Interviewer: The target is a MoaD/ThiS family protein from Chitinophagaceae.

Target sequence: MITVLFFGKLAEIAGAKAELQAVASTDELLEQLRLQYPALAAEKYIVAVDKKTITGNTSLTDHCTVALLPPFSGG

Starting antibody Fv: VH: QVQLVQSGAEVKKPGASVKVSCKASGYTFTDYYMHWVRQAPGQGLEWMGYIKPEDGVTKYNEKFKGKATMTSDTSASTAYMELSSLRSDDTAVYYCARGGEHGYGALDYWGQGTTVTVSS VL: DIVMTQSPSTLSASVGDRVTITCKASQSVAFLLAWYQQKPGKAPKLLISNADDLQSGVPSRFSGSGSGTEFTLTISSLQPDDFATYFCQQYMADTQTFGQGTKLEIK

All the structures and binding effects we discuss are computed predictions, not measurements.

The first round puts threonine in place of heavy-chain Tyr33, numbering each chain sequentially. The tyrosine rests against target Phe72. Is this version a better binder than the starting design?

Designer: No, it's predicted to be a far poorer binder, so the start remains the incumbent. The variant has no reliable modelled pose, but threonine is probably too short to replace the contact between two aromatic rings.

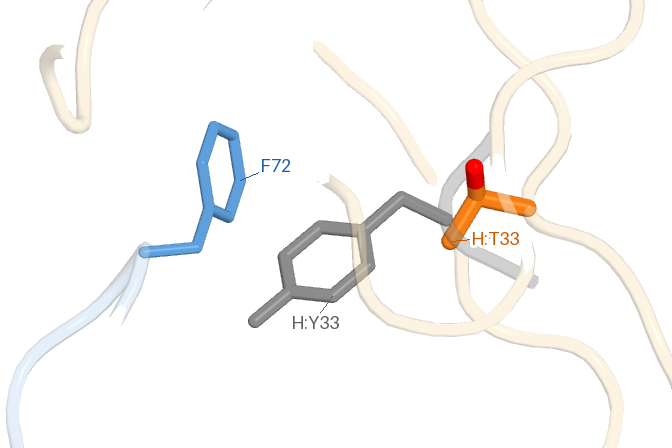
Threonine (orange) in place of heavy-chain Tyr33 (gray), with target Phe72 (blue). Throughout, dashed lines are the polar contacts of just the one model drawn; only those that persist from model to model count as bonds in the text.

Interviewer: Light-chain Tyr91 only grazes target Phe72. Does histidine in its place disrupt association with the target?

Designer: Yes, predicted association is severely disrupted. There is no trustworthy pose, and so faint an original contact doesn't explain the loss. The tyrosine may help support the neighbouring binding loops.

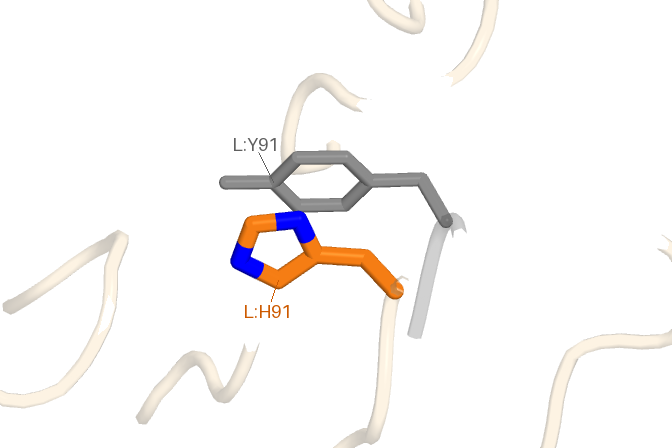
Histidine in place of light-chain Tyr91, with no target residue close enough to draw.

Interviewer: Heavy-chain His102, in CDR-H3, lies against target Ile46 and Thr55. Is glycine in its place expected to enhance or reduce affinity?

Designer: It's expected to reduce it sharply. The new contacts are uncertain, but glycine leaves no side chain to cover that patch, and it may also loosen the loop.

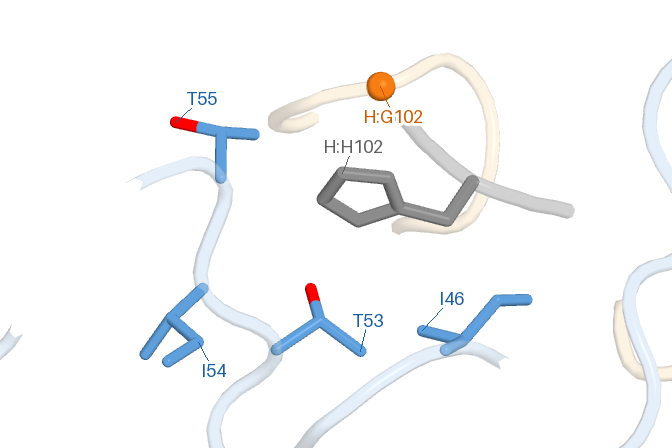
Glycine in place of heavy-chain His102, with target Ile46, Thr53, Ile54 and Thr55.

Interviewer: Is aspartate in place of heavy-chain His102, beside the same target residues, an upgrade over the incumbent?

Designer: No, it's a predicted downgrade, though milder than glycine. I can't place it with confidence. Having a side chain may preserve something, but a short, charged one probably suits target Ile46 less well than the histidine ring does.

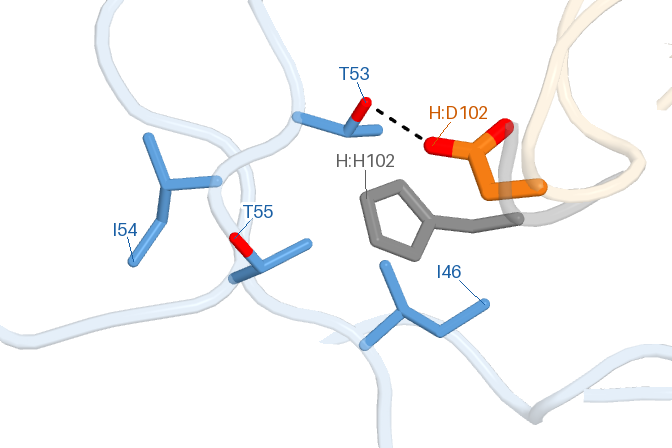
Aspartate in place of heavy-chain His102, with target Ile46, Thr53, Ile54 and Thr55.

Interviewer: Heavy-chain Tyr104 nestles among target Ile46, Leu69, Pro70 and Phe72, and hydrogen-bonds to the Pro70 backbone. Does leucine in its place make a better binder?

Designer: No, a much poorer one in the prediction, with no dependable pose. Leucine is hydrophobic, like this patch, but it cannot make the side-chain hydrogen bond and probably covers less surface than the ring.

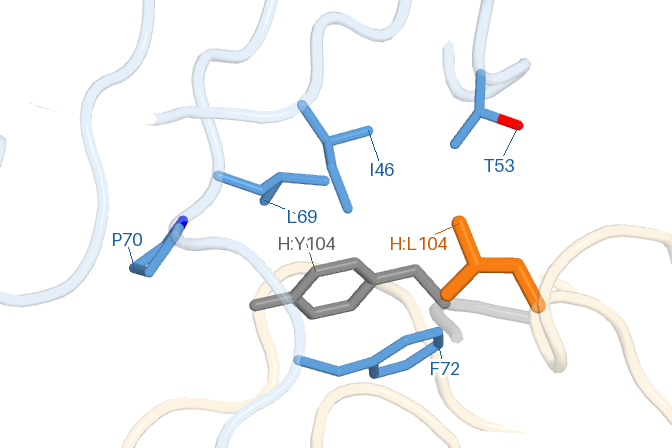
Leucine in place of heavy-chain Tyr104, with target Ile46, Thr53, Leu69, Pro70 and Phe72.

Interviewer: This round has valine in place of heavy-chain Tyr33, the CDR-H1 contact with target Phe72. Does that disrupt association?

Designer: Yes, computed association is badly disrupted, and the bound arrangement is unclear. Valine and threonine have similar shapes and both fare poorly, which suggests that the problem is the missing ring more than polarity.

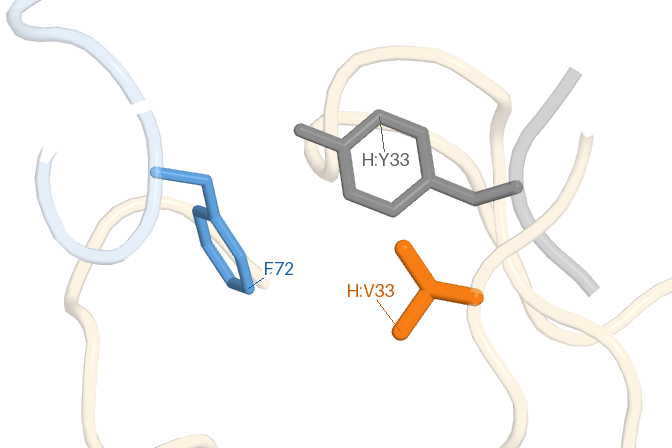
Valine in place of heavy-chain Tyr33, with target Phe72.

Interviewer: Light-chain Phe31, in CDR-L1, leans on target Lys51. Should methionine in its place enhance or reduce affinity?

Designer: It's expected to reduce it. With no firm pose, I can only infer that a flexible chain offers the lysine's hydrocarbon stem a poorer resting surface than a flat, rigid ring does.

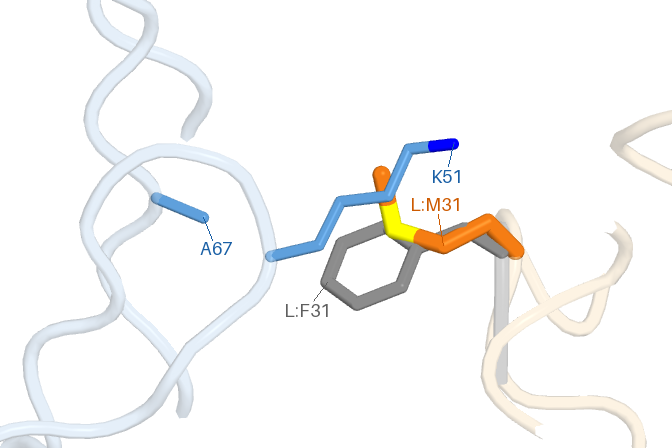
Methionine in place of light-chain Phe31, laid onto the incumbent's pose, with target Lys51 and Ala67.

Interviewer: Heavy-chain Tyr50, in CDR-H2, touches target Phe72 and hydrogen-bonds to the backbone of target Gly74. Is leucine in its place an upgrade?

Designer: No, it's a large predicted downgrade. Where leucine would sit is unresolved, but it lacks both the ring and the hydroxyl, and either loss could loosen the hold on the target's tail.

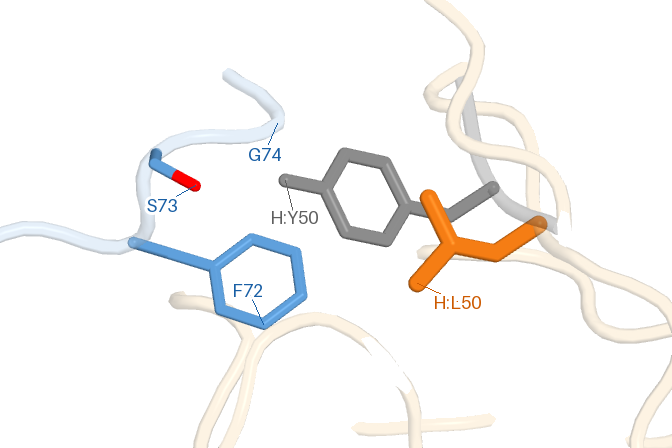
Leucine in place of heavy-chain Tyr50, with target Phe72, Ser73 and Gly74.

Interviewer: Light-chain Asn50, in CDR-L2, hydrogen-bonds to the backbone of target Lys51. Is the version with aspartate in its place a better binder?

Designer: No, it's predicted to be far poorer, and no convincing pose emerges. An acid near a lysine sounds attractive, but the original bond is to the backbone. Asparagine can donate a hydrogen bond while charged aspartate cannot, which may be decisive. More negative charge near light-chain Asp52 and Asp53 could also be costly.

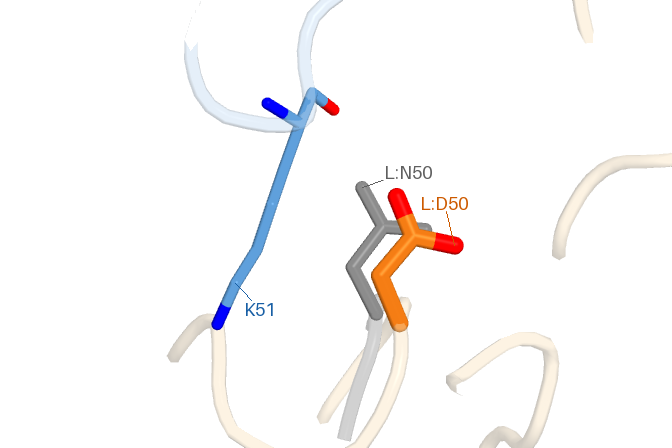
Aspartate in place of light-chain Asn50, laid onto the incumbent's pose, with target Lys51.

Interviewer: Light-chain Asp94, in CDR-L3, sits against target Phe72 and hydrogen-bonds to the backbones of target Ser73 and Gly74, plus that serine's side chain. Does leucine in its place disrupt association?

Designer: Yes, modelled association is strongly disrupted. The new geometry is uncertain, but leucine has a similar branched shape with no polar side-chain atoms, so lost hydrogen bonds are the likely cause.

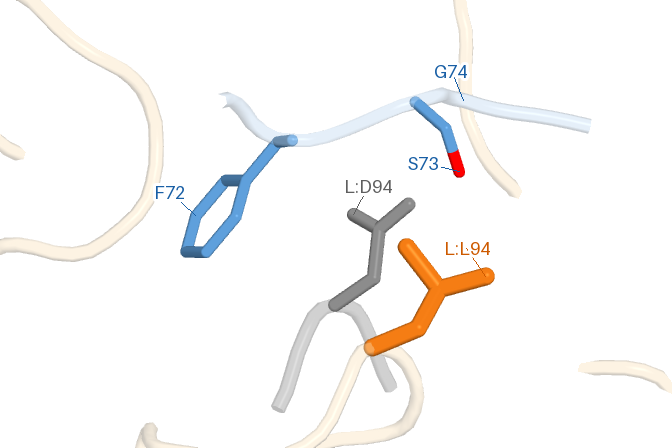
Leucine in place of light-chain Asp94, laid onto the incumbent's pose, with target Phe72, Ser73 and Gly74.

Interviewer: Consider arginine in place of light-chain Asp94, facing that same stretch of the target's tail. Is it affinity-enhancing or affinity-reducing?

Designer: It's expected to be greatly reducing, again without a reliable pose. Arginine is bulky, positive and a hydrogen-bond donor, whereas the tail's backbone amides probably need an acceptor.

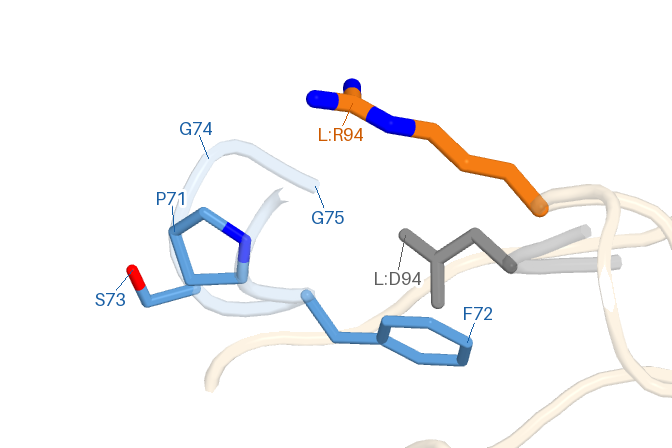
Arginine in place of light-chain Asp94, with target Pro71, Phe72, Ser73, Gly74 and Gly75.

Interviewer: Is histidine in place of heavy-chain Tyr50, which meets target Phe72 and Gly74, an upgrade?

Designer: No, it's computed to be a steep downgrade, and I can't assign its contacts. Together with leucine, it suggests that neither hydrophobicity nor a small ring is enough. Tyrosine's size and reach seem to matter.

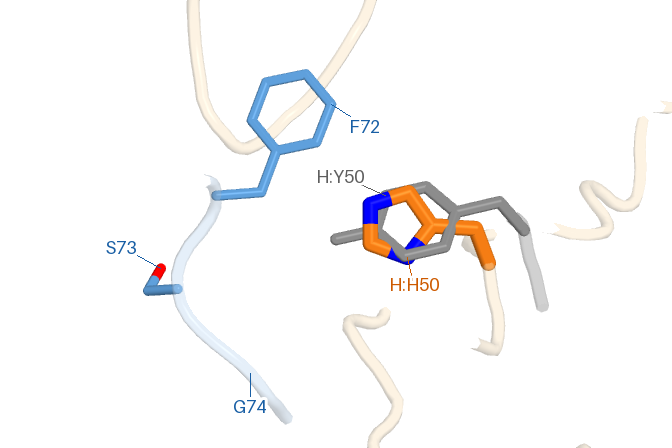
Histidine in place of heavy-chain Tyr50, with target Phe72, Ser73 and Gly74.

Interviewer: Light-chain Gln96, in CDR-L3, just brushes target Phe72. Does valine in its place give a better binder?

Designer: No, it's predicted to be a poorer one. Its pose is unsettled, and that marginal contact doesn't account for the result.

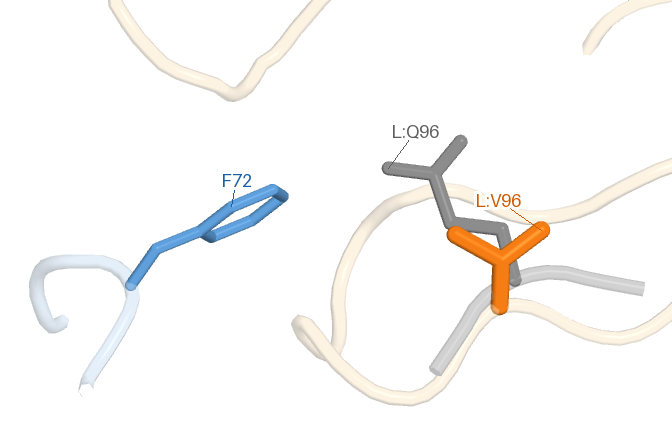
Valine in place of light-chain Gln96, with target Phe72.

Interviewer: In the same loop, take lysine in place of light-chain Tyr91, which scarcely reaches target Phe72. Does this mutation disrupt association?

Designer: Yes, predicted association suffers heavily, with no credible pose to show why. Histidine and lysine both do badly here, consistent with the tyrosine shaping the antibody's own binding site. The incumbent is still the starting design.

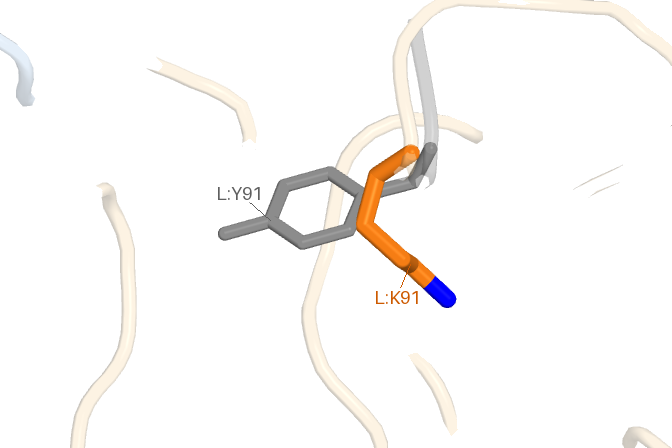
Lysine in place of light-chain Tyr91, with no target residue close enough to draw.

Interviewer: What about glutamate in place of light-chain Asp94, which touches target Phe72 and bonds to target Ser73 and Gly74? Is it expected to enhance or reduce affinity?

Designer: It's expected to enhance it, and this variant becomes the incumbent. Glutamate keeps the contact with target Phe72 and the backbone bonds to Ser73 and Gly74, but loses the bond to the serine's side chain. Unlike leucine and arginine, it preserves the carboxylate. The contacts alone don't explain the gain, though the longer arm may reach the backbone with less strain.

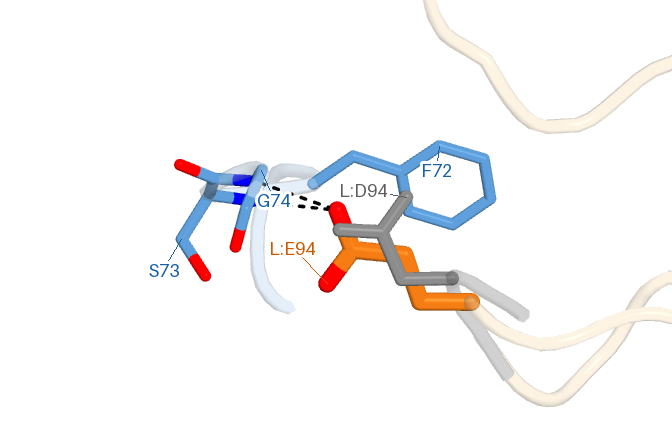
Glutamate in place of light-chain Asp94, with target Phe72, Ser73 and Gly74.

Interviewer: With light-chain Glu94 carried forward, this round puts tryptophan in place of light-chain Phe31, the ring against target Lys51. Is it an upgrade?

Designer: Yes, it's a large predicted upgrade and the new incumbent. Tryptophan still meets target Lys51 and also reaches Phe7 and Ala67 on the target's strands. Its broader ring probably bridges the lysine's stem and that hydrophobic surface. Methionine's poorer showing fits the same preference for a wide, flat side chain.

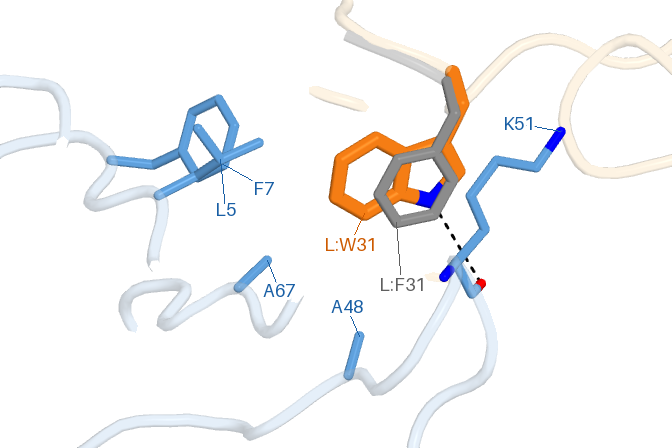
Tryptophan in place of light-chain Phe31, with target Leu5, Phe7, Ala48, Lys51 and Ala67.

Interviewer: Keeping both light-chain mutations, take glutamate in place of heavy-chain Gly105, a CDR-H3 residue with no consistent target contact. Is this version a better binder than the incumbent?

Designer: Yes, it's predicted to be the better binder, so the mutation stays. The glutamate hydrogen-bonds to target Thr53, and nearby heavy-chain His102 gains a hydrogen bond to target Thr55. The new side chain seems to reach an available hydroxyl, and replacing glycine may also steady the loop.

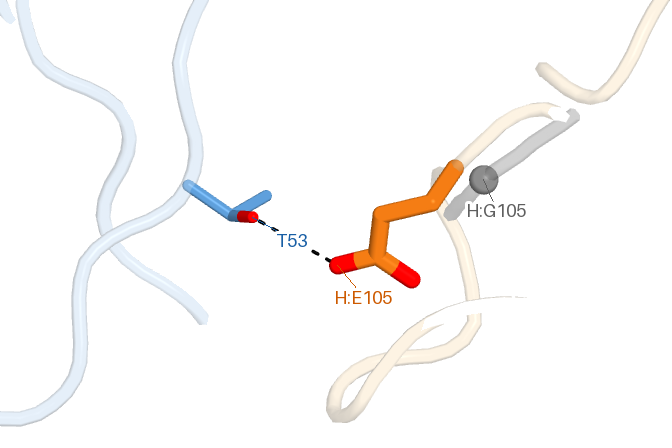
Glutamate in place of heavy-chain Gly105, with target Thr53.

Interviewer: Which design comes out best overall?

Designer: The one combining light-chain Glu94, light-chain Trp31 and heavy-chain Glu105. It is predicted to bind far better than the start, and its interface is modelled with confidence.

Final design: VH: QVQLVQSGAEVKKPGASVKVSCKASGYTFTDYYMHWVRQAPGQGLEWMGYIKPEDGVTKYNEKFKGKATMTSDTSASTAYMELSSLRSDDTAVYYCARGGEHGYEALDYWGQGTTVTVSS VL: DIVMTQSPSTLSASVGDRVTITCKASQSVAWLLAWYQQKPGKAPKLLISNADDLQSGVPSRFSGSGSGTEFTLTISSLQPDDFATYFCQQYMAETQTFGQGTKLEIK

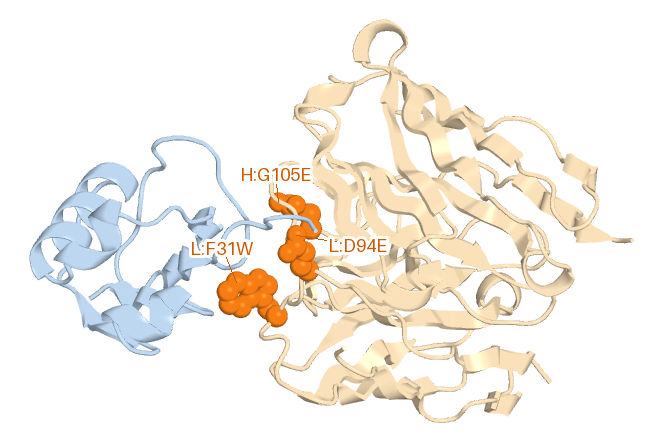
The whole final complex, with the target pale blue, the binder pale orange and the side chains that differ from the start as orange spheres.

Interviewer: What does this target want from a binder?

Designer: The predictions favor aromatic rings around target Phe72, supplied by heavy-chain Tyr33, Tyr50 and Tyr104. The last also covers target Ile46, Leu69 and Pro70 and bonds to the proline's backbone. Along the target's tail, they favor a carboxylate at light-chain position 94, preferably glutamate, for the backbone of target Ser73 and Gly74. Heavy-chain Thr58 adds a backbone bond to target Gly75.

Around target Phe7, Lys51 and Ala67, they favor a broad ring, light-chain Trp31, with the neutral light-chain Asn50 bonding to the lysine's backbone. Light-chain Asp52 and Asp53 form modelled salt bridges with target Lys51 and Lys52 respectively, though no round tests them. Target Thr53 and Thr55 appear to suit polar partners, here heavy-chain Glu105 and His102.

The predictions argue against shrinking the interface rings, putting a hydrophobic or positive side chain at light-chain position 94, or making light-chain Asn50 acidic just because a lysine is near. They also favor keeping light-chain Tyr91 and Gln96, whose tested replacements cost predicted binding even though the originals hardly meet the target.